Engineer: How does a nanobody grip a helical surface where small hydrophobic patches lie among charged side chains? The target is a DUF6966 domain-containing protein from an unclassified Pseudomonas.

Target sequence: MTKSISISATMIRMSALLRAGNKYEWAERLDQYRADLPHGYDFALSQIIGLYGGMGSLTDIVLYYDDQPLIDENNEFAELRTRLYELCMQH

Starting nanobody: QVQLQESGGGLVQAGGSLRLSCAVSGISLRLLDVYWYRQAPGKQRELVAIIATDGITAYADSAKGRFTISRDNTKNTVYLQMDNLKPEDTAVYYCNAERLRSEYWGQGTQVTVSS

Analyst: It has to cover the nonpolar groups while leaving each charge with a partner or with water. Every structure and binding outcome here is a computational prediction rather than a measurement. Numbering runs sequentially along each chain, not by an antibody scheme.

Engineer: The first trial is D33->I + D54->R. The binder's D33, in CDR1, rests against target I12, and its D54, in CDR2, forms a salt bridge with target R34. Hypothetically, would this pair leave the nanobody worse at binding the target, or better?

Analyst: Far worse, by prediction. No reliable bound arrangement emerges, so the starting design remains the template, the design that mutations build on. An arginine facing target R34 plausibly turns attraction into repulsion, but the two mutations cannot be judged separately.

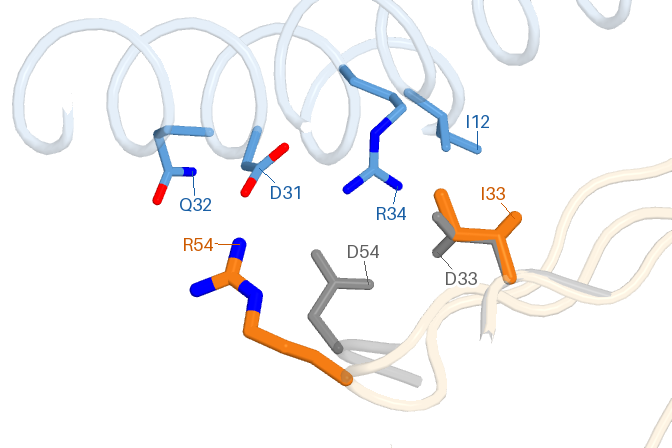
D33->I + D54->R is laid onto the template's pose near target I12, D31 and R34, with old side chains gray, new ones orange and target residues blue. Only one of the repeated predictions is pictured each time, with dashes for its possible hydrogen bonds; the description keeps to bonds found in a majority of the models.

Engineer: In the binder, L29 of CDR1 makes no lasting target contact, while A58 of CDR2 touches target I5. With L29->I + A58->D, would the complex be more or less stable?

Analyst: More stable in the model, and this becomes the template. D58 hydrogen-bonds to target S4 and S8 and still touches I5, though binder A60 loses its contact there. I29 stays off the interface. Serine hydroxyls suit a carboxylate, but either mutation could be responsible for the gain.

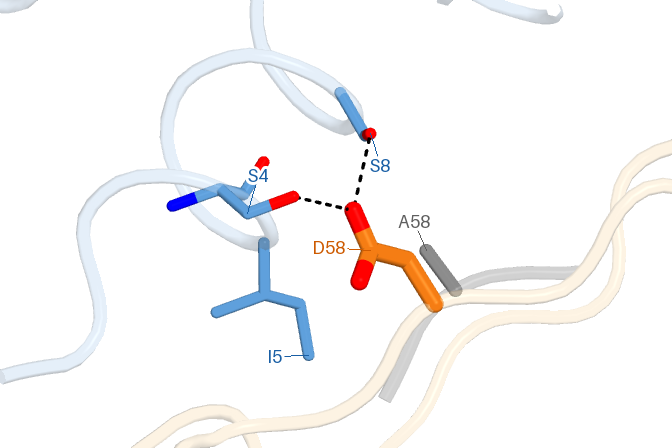
A58->D is shown with target S4, I5 and S8.

Engineer: L100, in CDR3, lies against target A16 and A20, and its backbone hydrogen-bonds to target R13. Does L100->Y bring stronger binding than the template's?

Analyst: No, predicted binding weakens sharply, and leucine stays. The variant has no dependable placement. A rigid ring with a polar tip may fit poorly on the surface formed by those alanines.

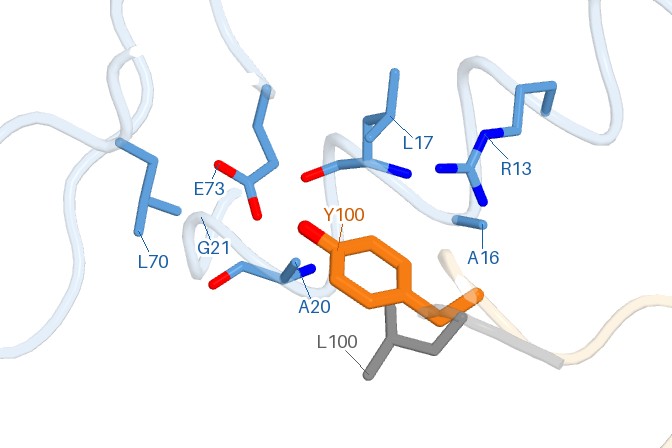
L100->Y is overlaid on the template's pose near target R13, A16, L17 and A20.

Engineer: T53, in CDR2, has no consistent contact with the target. What happens to affinity with T53->S?

Analyst: Predicted affinity falls steeply, with no trustworthy complex, so threonine is kept. The contacts do not explain this. Its branched side chain might help hold the loop in shape.

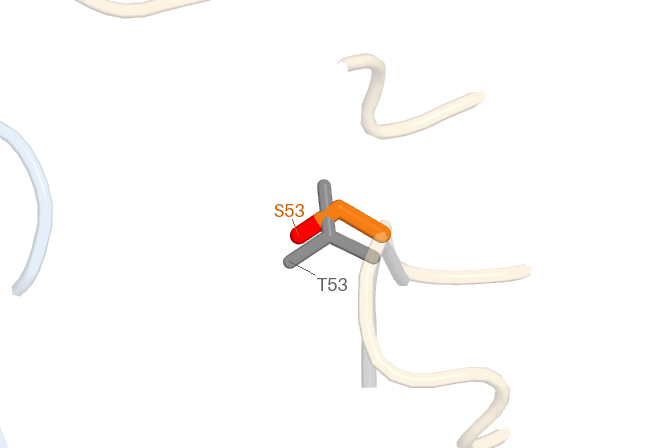
T53->S is overlaid on the template's pose, with no target residue near enough to draw.

Engineer: Take V34->I + D58->A. The binder's V34, in CDR1, has no steady partner on the target, while D58 engages target S4, I5 and S8. Would the result be a worse binder or a better one?

Analyst: It is computed to be far worse, and the template stands. No bound geometry is convincing. Alanine cannot make the serine hydrogen bonds, and isoleucine could crowd the nanobody's interior, but this trial cannot assign the blame.

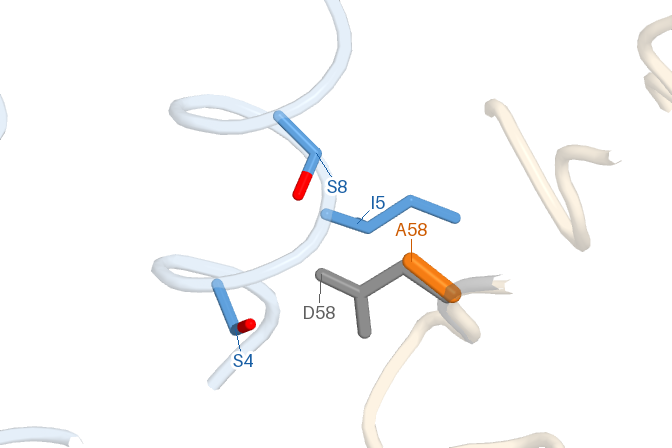
D58->A is overlaid on the template's pose beside target S4, I5 and S8.

Engineer: A52, in CDR2, sits against target I12. If A52->Y goes in, is the complex more or less stable?

Analyst: Much less stable, the prediction says, so alanine remains. The model cannot place this variant with confidence. Binder D33 and I50 also gather around target I12, which probably leaves little room for a ring.

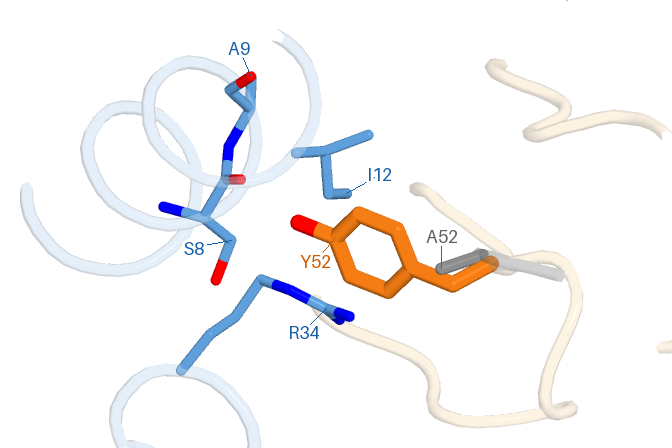
A52->Y is overlaid on the template's pose near target S8, A9, I12 and R34.

Engineer: E98, in CDR3, only grazes target R13. Does E98->R strengthen binding?

Analyst: Yes, stronger binding is predicted, and this is the new template. R98 lies close to target R13, a pairing of like charges that would normally be unfavorable. However, the backbone of binder R99 gains a hydrogen bond to R13, binder L100 reaches target L17, and binder D61 settles against target T2. A small shift in the loop or the docking may more than pay for the repulsion.

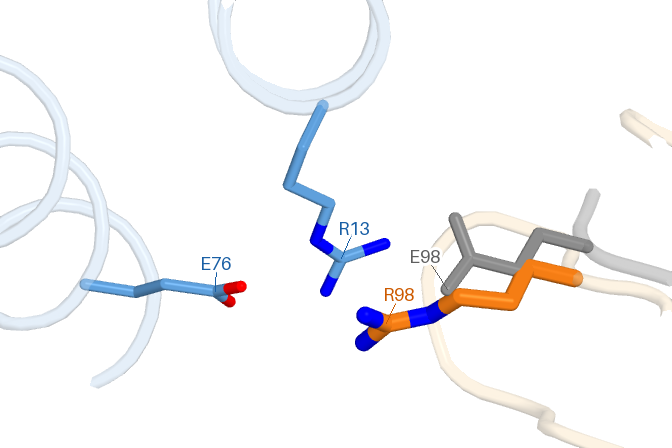
E98->R is shown with target R13 and E76.

Engineer: Binder L100 now covers target A16, L17 and A20, with its backbone still bonded to R13. What does L100->E do to affinity?

Analyst: Modelled affinity falls, and the template is unchanged. E100 keeps the backbone bond but gives up the nonpolar contacts, and binder R99 loses its bond to target R13. This patch seems to prefer an aliphatic side chain to a carboxylate, even with an arginine nearby.

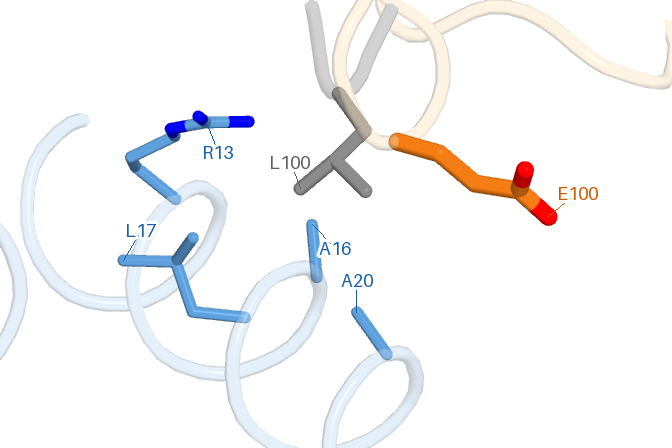
L100->E is shown with target R13, A16, L17 and A20.

Engineer: Binder D58 still hydrogen-bonds to target S4 and S8 and leans on I5. With D58->A alone, would the nanobody be worse at holding the target, or better?

Analyst: Better, by prediction, and it is carried forward. A58 only brushes target I5 and S8. Perhaps the hydrogen bonds do not repay the cost of stripping water from a carboxylate. This points toward L29->I in the earlier paired gain and V34->I in the paired loss, although both of those trials lack R98.

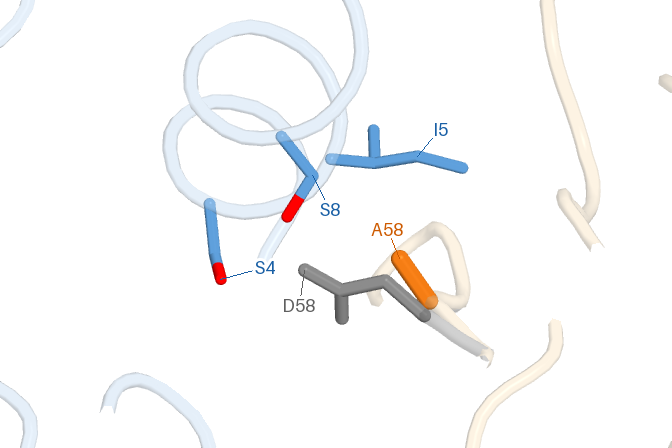
D58->A is shown with target S4, I5 and S8.

Engineer: Next comes D33->F + A58->N. Binder D33 contacts target I12, and A58 skims target I5 and S8. Would the complex be more or less stable?

Analyst: Far less stable in the model, with no credible docking, so neither is kept. Phenylalanine may overfill the space beside target I12, but asparagine could also contribute.

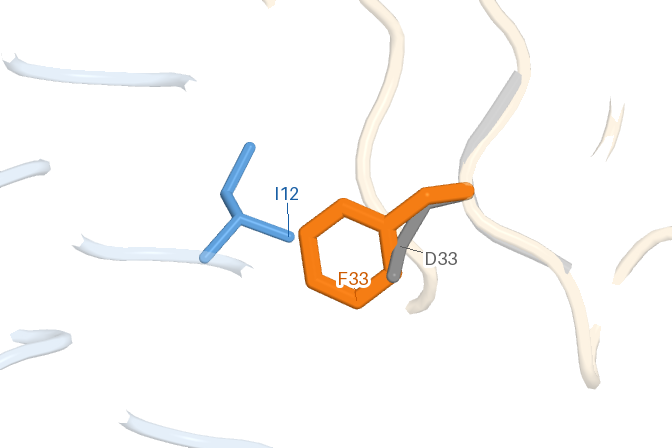
D33->F is overlaid on the template's pose beside target I12.

Engineer: Binder D54 pairs with target R34 while lying near the like-charged target D31, and A58 has its light touch on target I5 and S8. Does D54->T + A58->D give stronger binding?

Analyst: No, expected binding weakens greatly, and the template holds. The variant finds no reliable position. An earlier template carries D58 and docks well, differing from this variant only at position 54, so losing the salt bridge is the likely main cause.

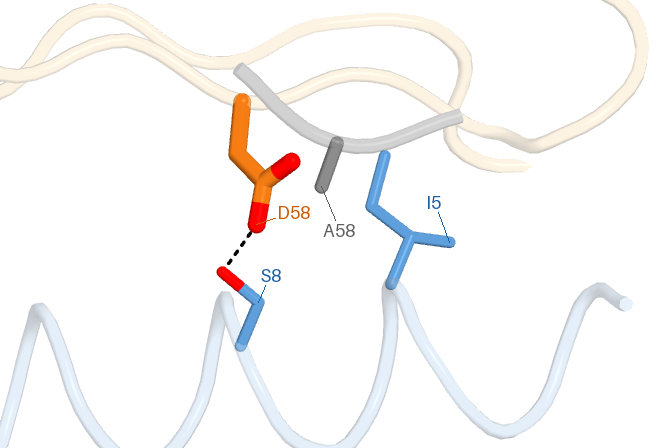
A58->D is shown with target I5 and S8.

Engineer: What happens to affinity with A58->Y, which replaces that same alanine at the edge of target I5 and S8?

Analyst: Computed affinity drops a long way, and alanine stays. With no dependable complex, the reason is a guess: tyrosine may be too bulky to sit against the start of the target's first helix.

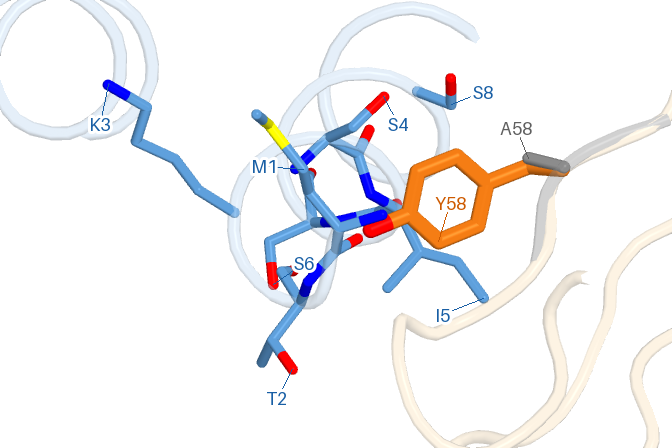
A58->Y is overlaid on the template's pose near target M1, S4, I5 and S8.

Engineer: Binder D33 and A52 both touch target I12. Would D33->E + A52->Y turn the template into a worse binder or a better one?

Analyst: Far worse is the prediction, with no settled binding mode, and both are dropped. A52->Y fails alone in an earlier template and could account for this result, so it says little about glutamate at position 33.

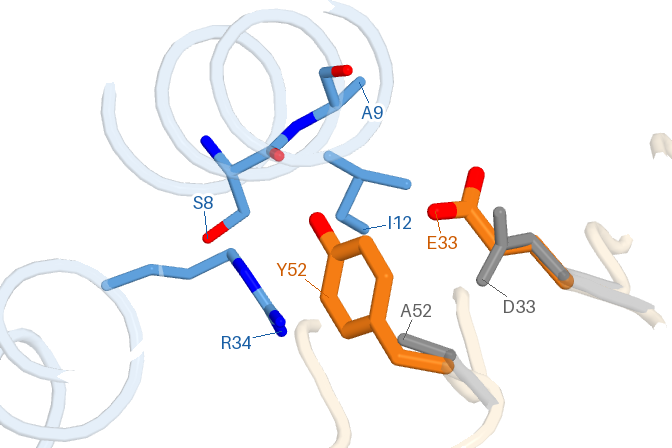
D33->E + A52->Y is overlaid on the template's pose near target S8, A9, I12 and R34.

Engineer: If A52->N puts an amide where that methyl meets target I12, is the complex more or less stable?

Analyst: Much less stable, as modelled, and the template is retained. Again the placement is uncertain. Asparagine and tyrosine are both larger and more polar than alanine, which suggests a tight, nonpolar spot.

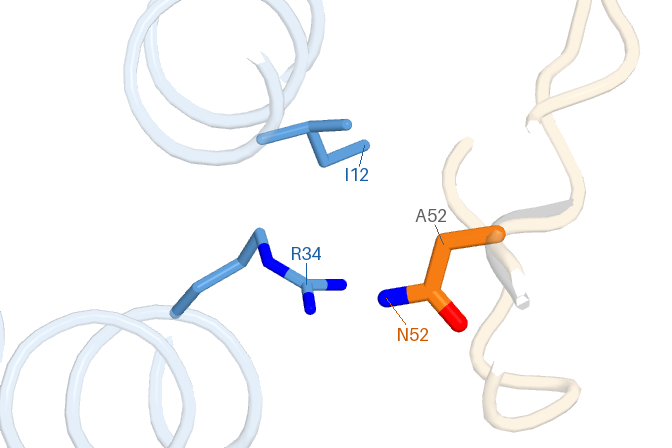
A52->N is overlaid on the template's pose beside target I12 and R34.

Engineer: I56, in CDR2, rests on target A35. Does I56->V bring stronger binding?

Analyst: No, predicted binding roughly matches that of the template, which keeps isoleucine. V56 still reaches target A35, so the extra carbon appears to add little.

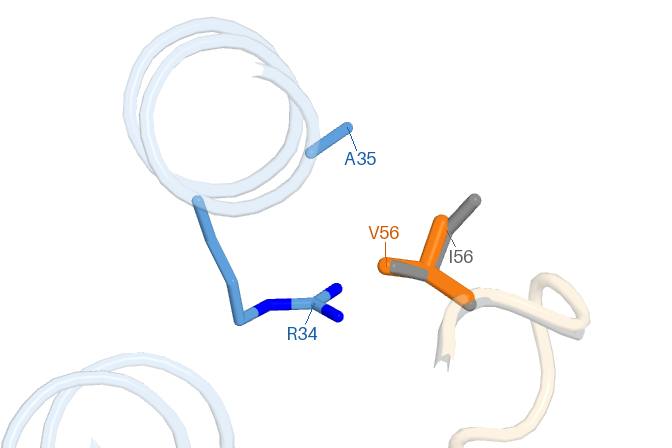
I56->V is shown with target R34 and A35.

Engineer: I50, in CDR2, spans target I5, A9 and I12. What happens to affinity with I50->A?

Analyst: It is predicted to fall sharply, so isoleucine stays. No convincing complex forms. Those target residues line one face of a helix, and a lone methyl probably cannot cover them.

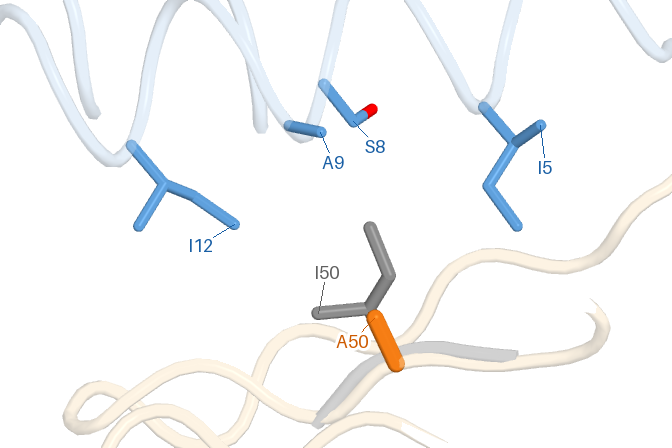
I50->A is overlaid on the template's pose near target I5, S8, A9 and I12.

Engineer: Which design comes out best overall?

Analyst: The one carrying L29->I + E98->R, with position 58 back at its original alanine. It is predicted to bind far better than the starting nanobody, and its interface is modelled with confidence.

Final sequence: QVQLQESGGGLVQAGGSLRLSCAVSGISIRLLDVYWYRQAPGKQRELVAIIATDGITAYADSAKGRFTISRDNTKNTVYLQMDNLKPEDTAVYYCNARRLRSEYWGQGTQVTVSS

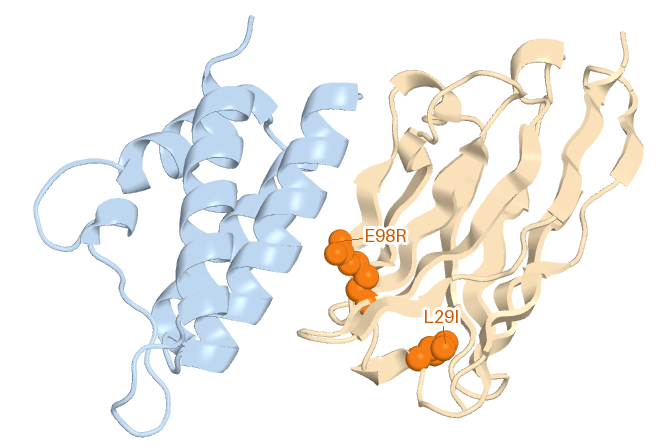
The whole final complex is shown with the target pale blue, the binder pale orange and the side chains that differ from the start as orange spheres.

Engineer: What does this target want from a binder?

Analyst: The predictions favor close-fitting aliphatic cover along its first helix. Binder I50 spans target I5, A9 and I12, framework L47 and A60 meet target I5, and L100 covers target A16, L17 and A20. Alanine does best among the residues tried at binder positions 52 and 58, while either isoleucine or valine serves at 56.

Around that core, the modelled interface uses salt bridges from binder D54 to target R34 and from binder R101 to target E73, though no mutation probes the latter. The backbones of binder R99 and L100 hold target R13, and arginine is favored over glutamate at 98 despite the like charge.

The predictions argue against tyrosine at 52, 58 or 100, asparagine at 52, glutamate at 100, shrinking I50 and removing the acid at 54. They also favor keeping T53, although it makes no lasting contact with the target. Binder D33 and V34 are safest left alone, with the caution that they change only in paired mutations.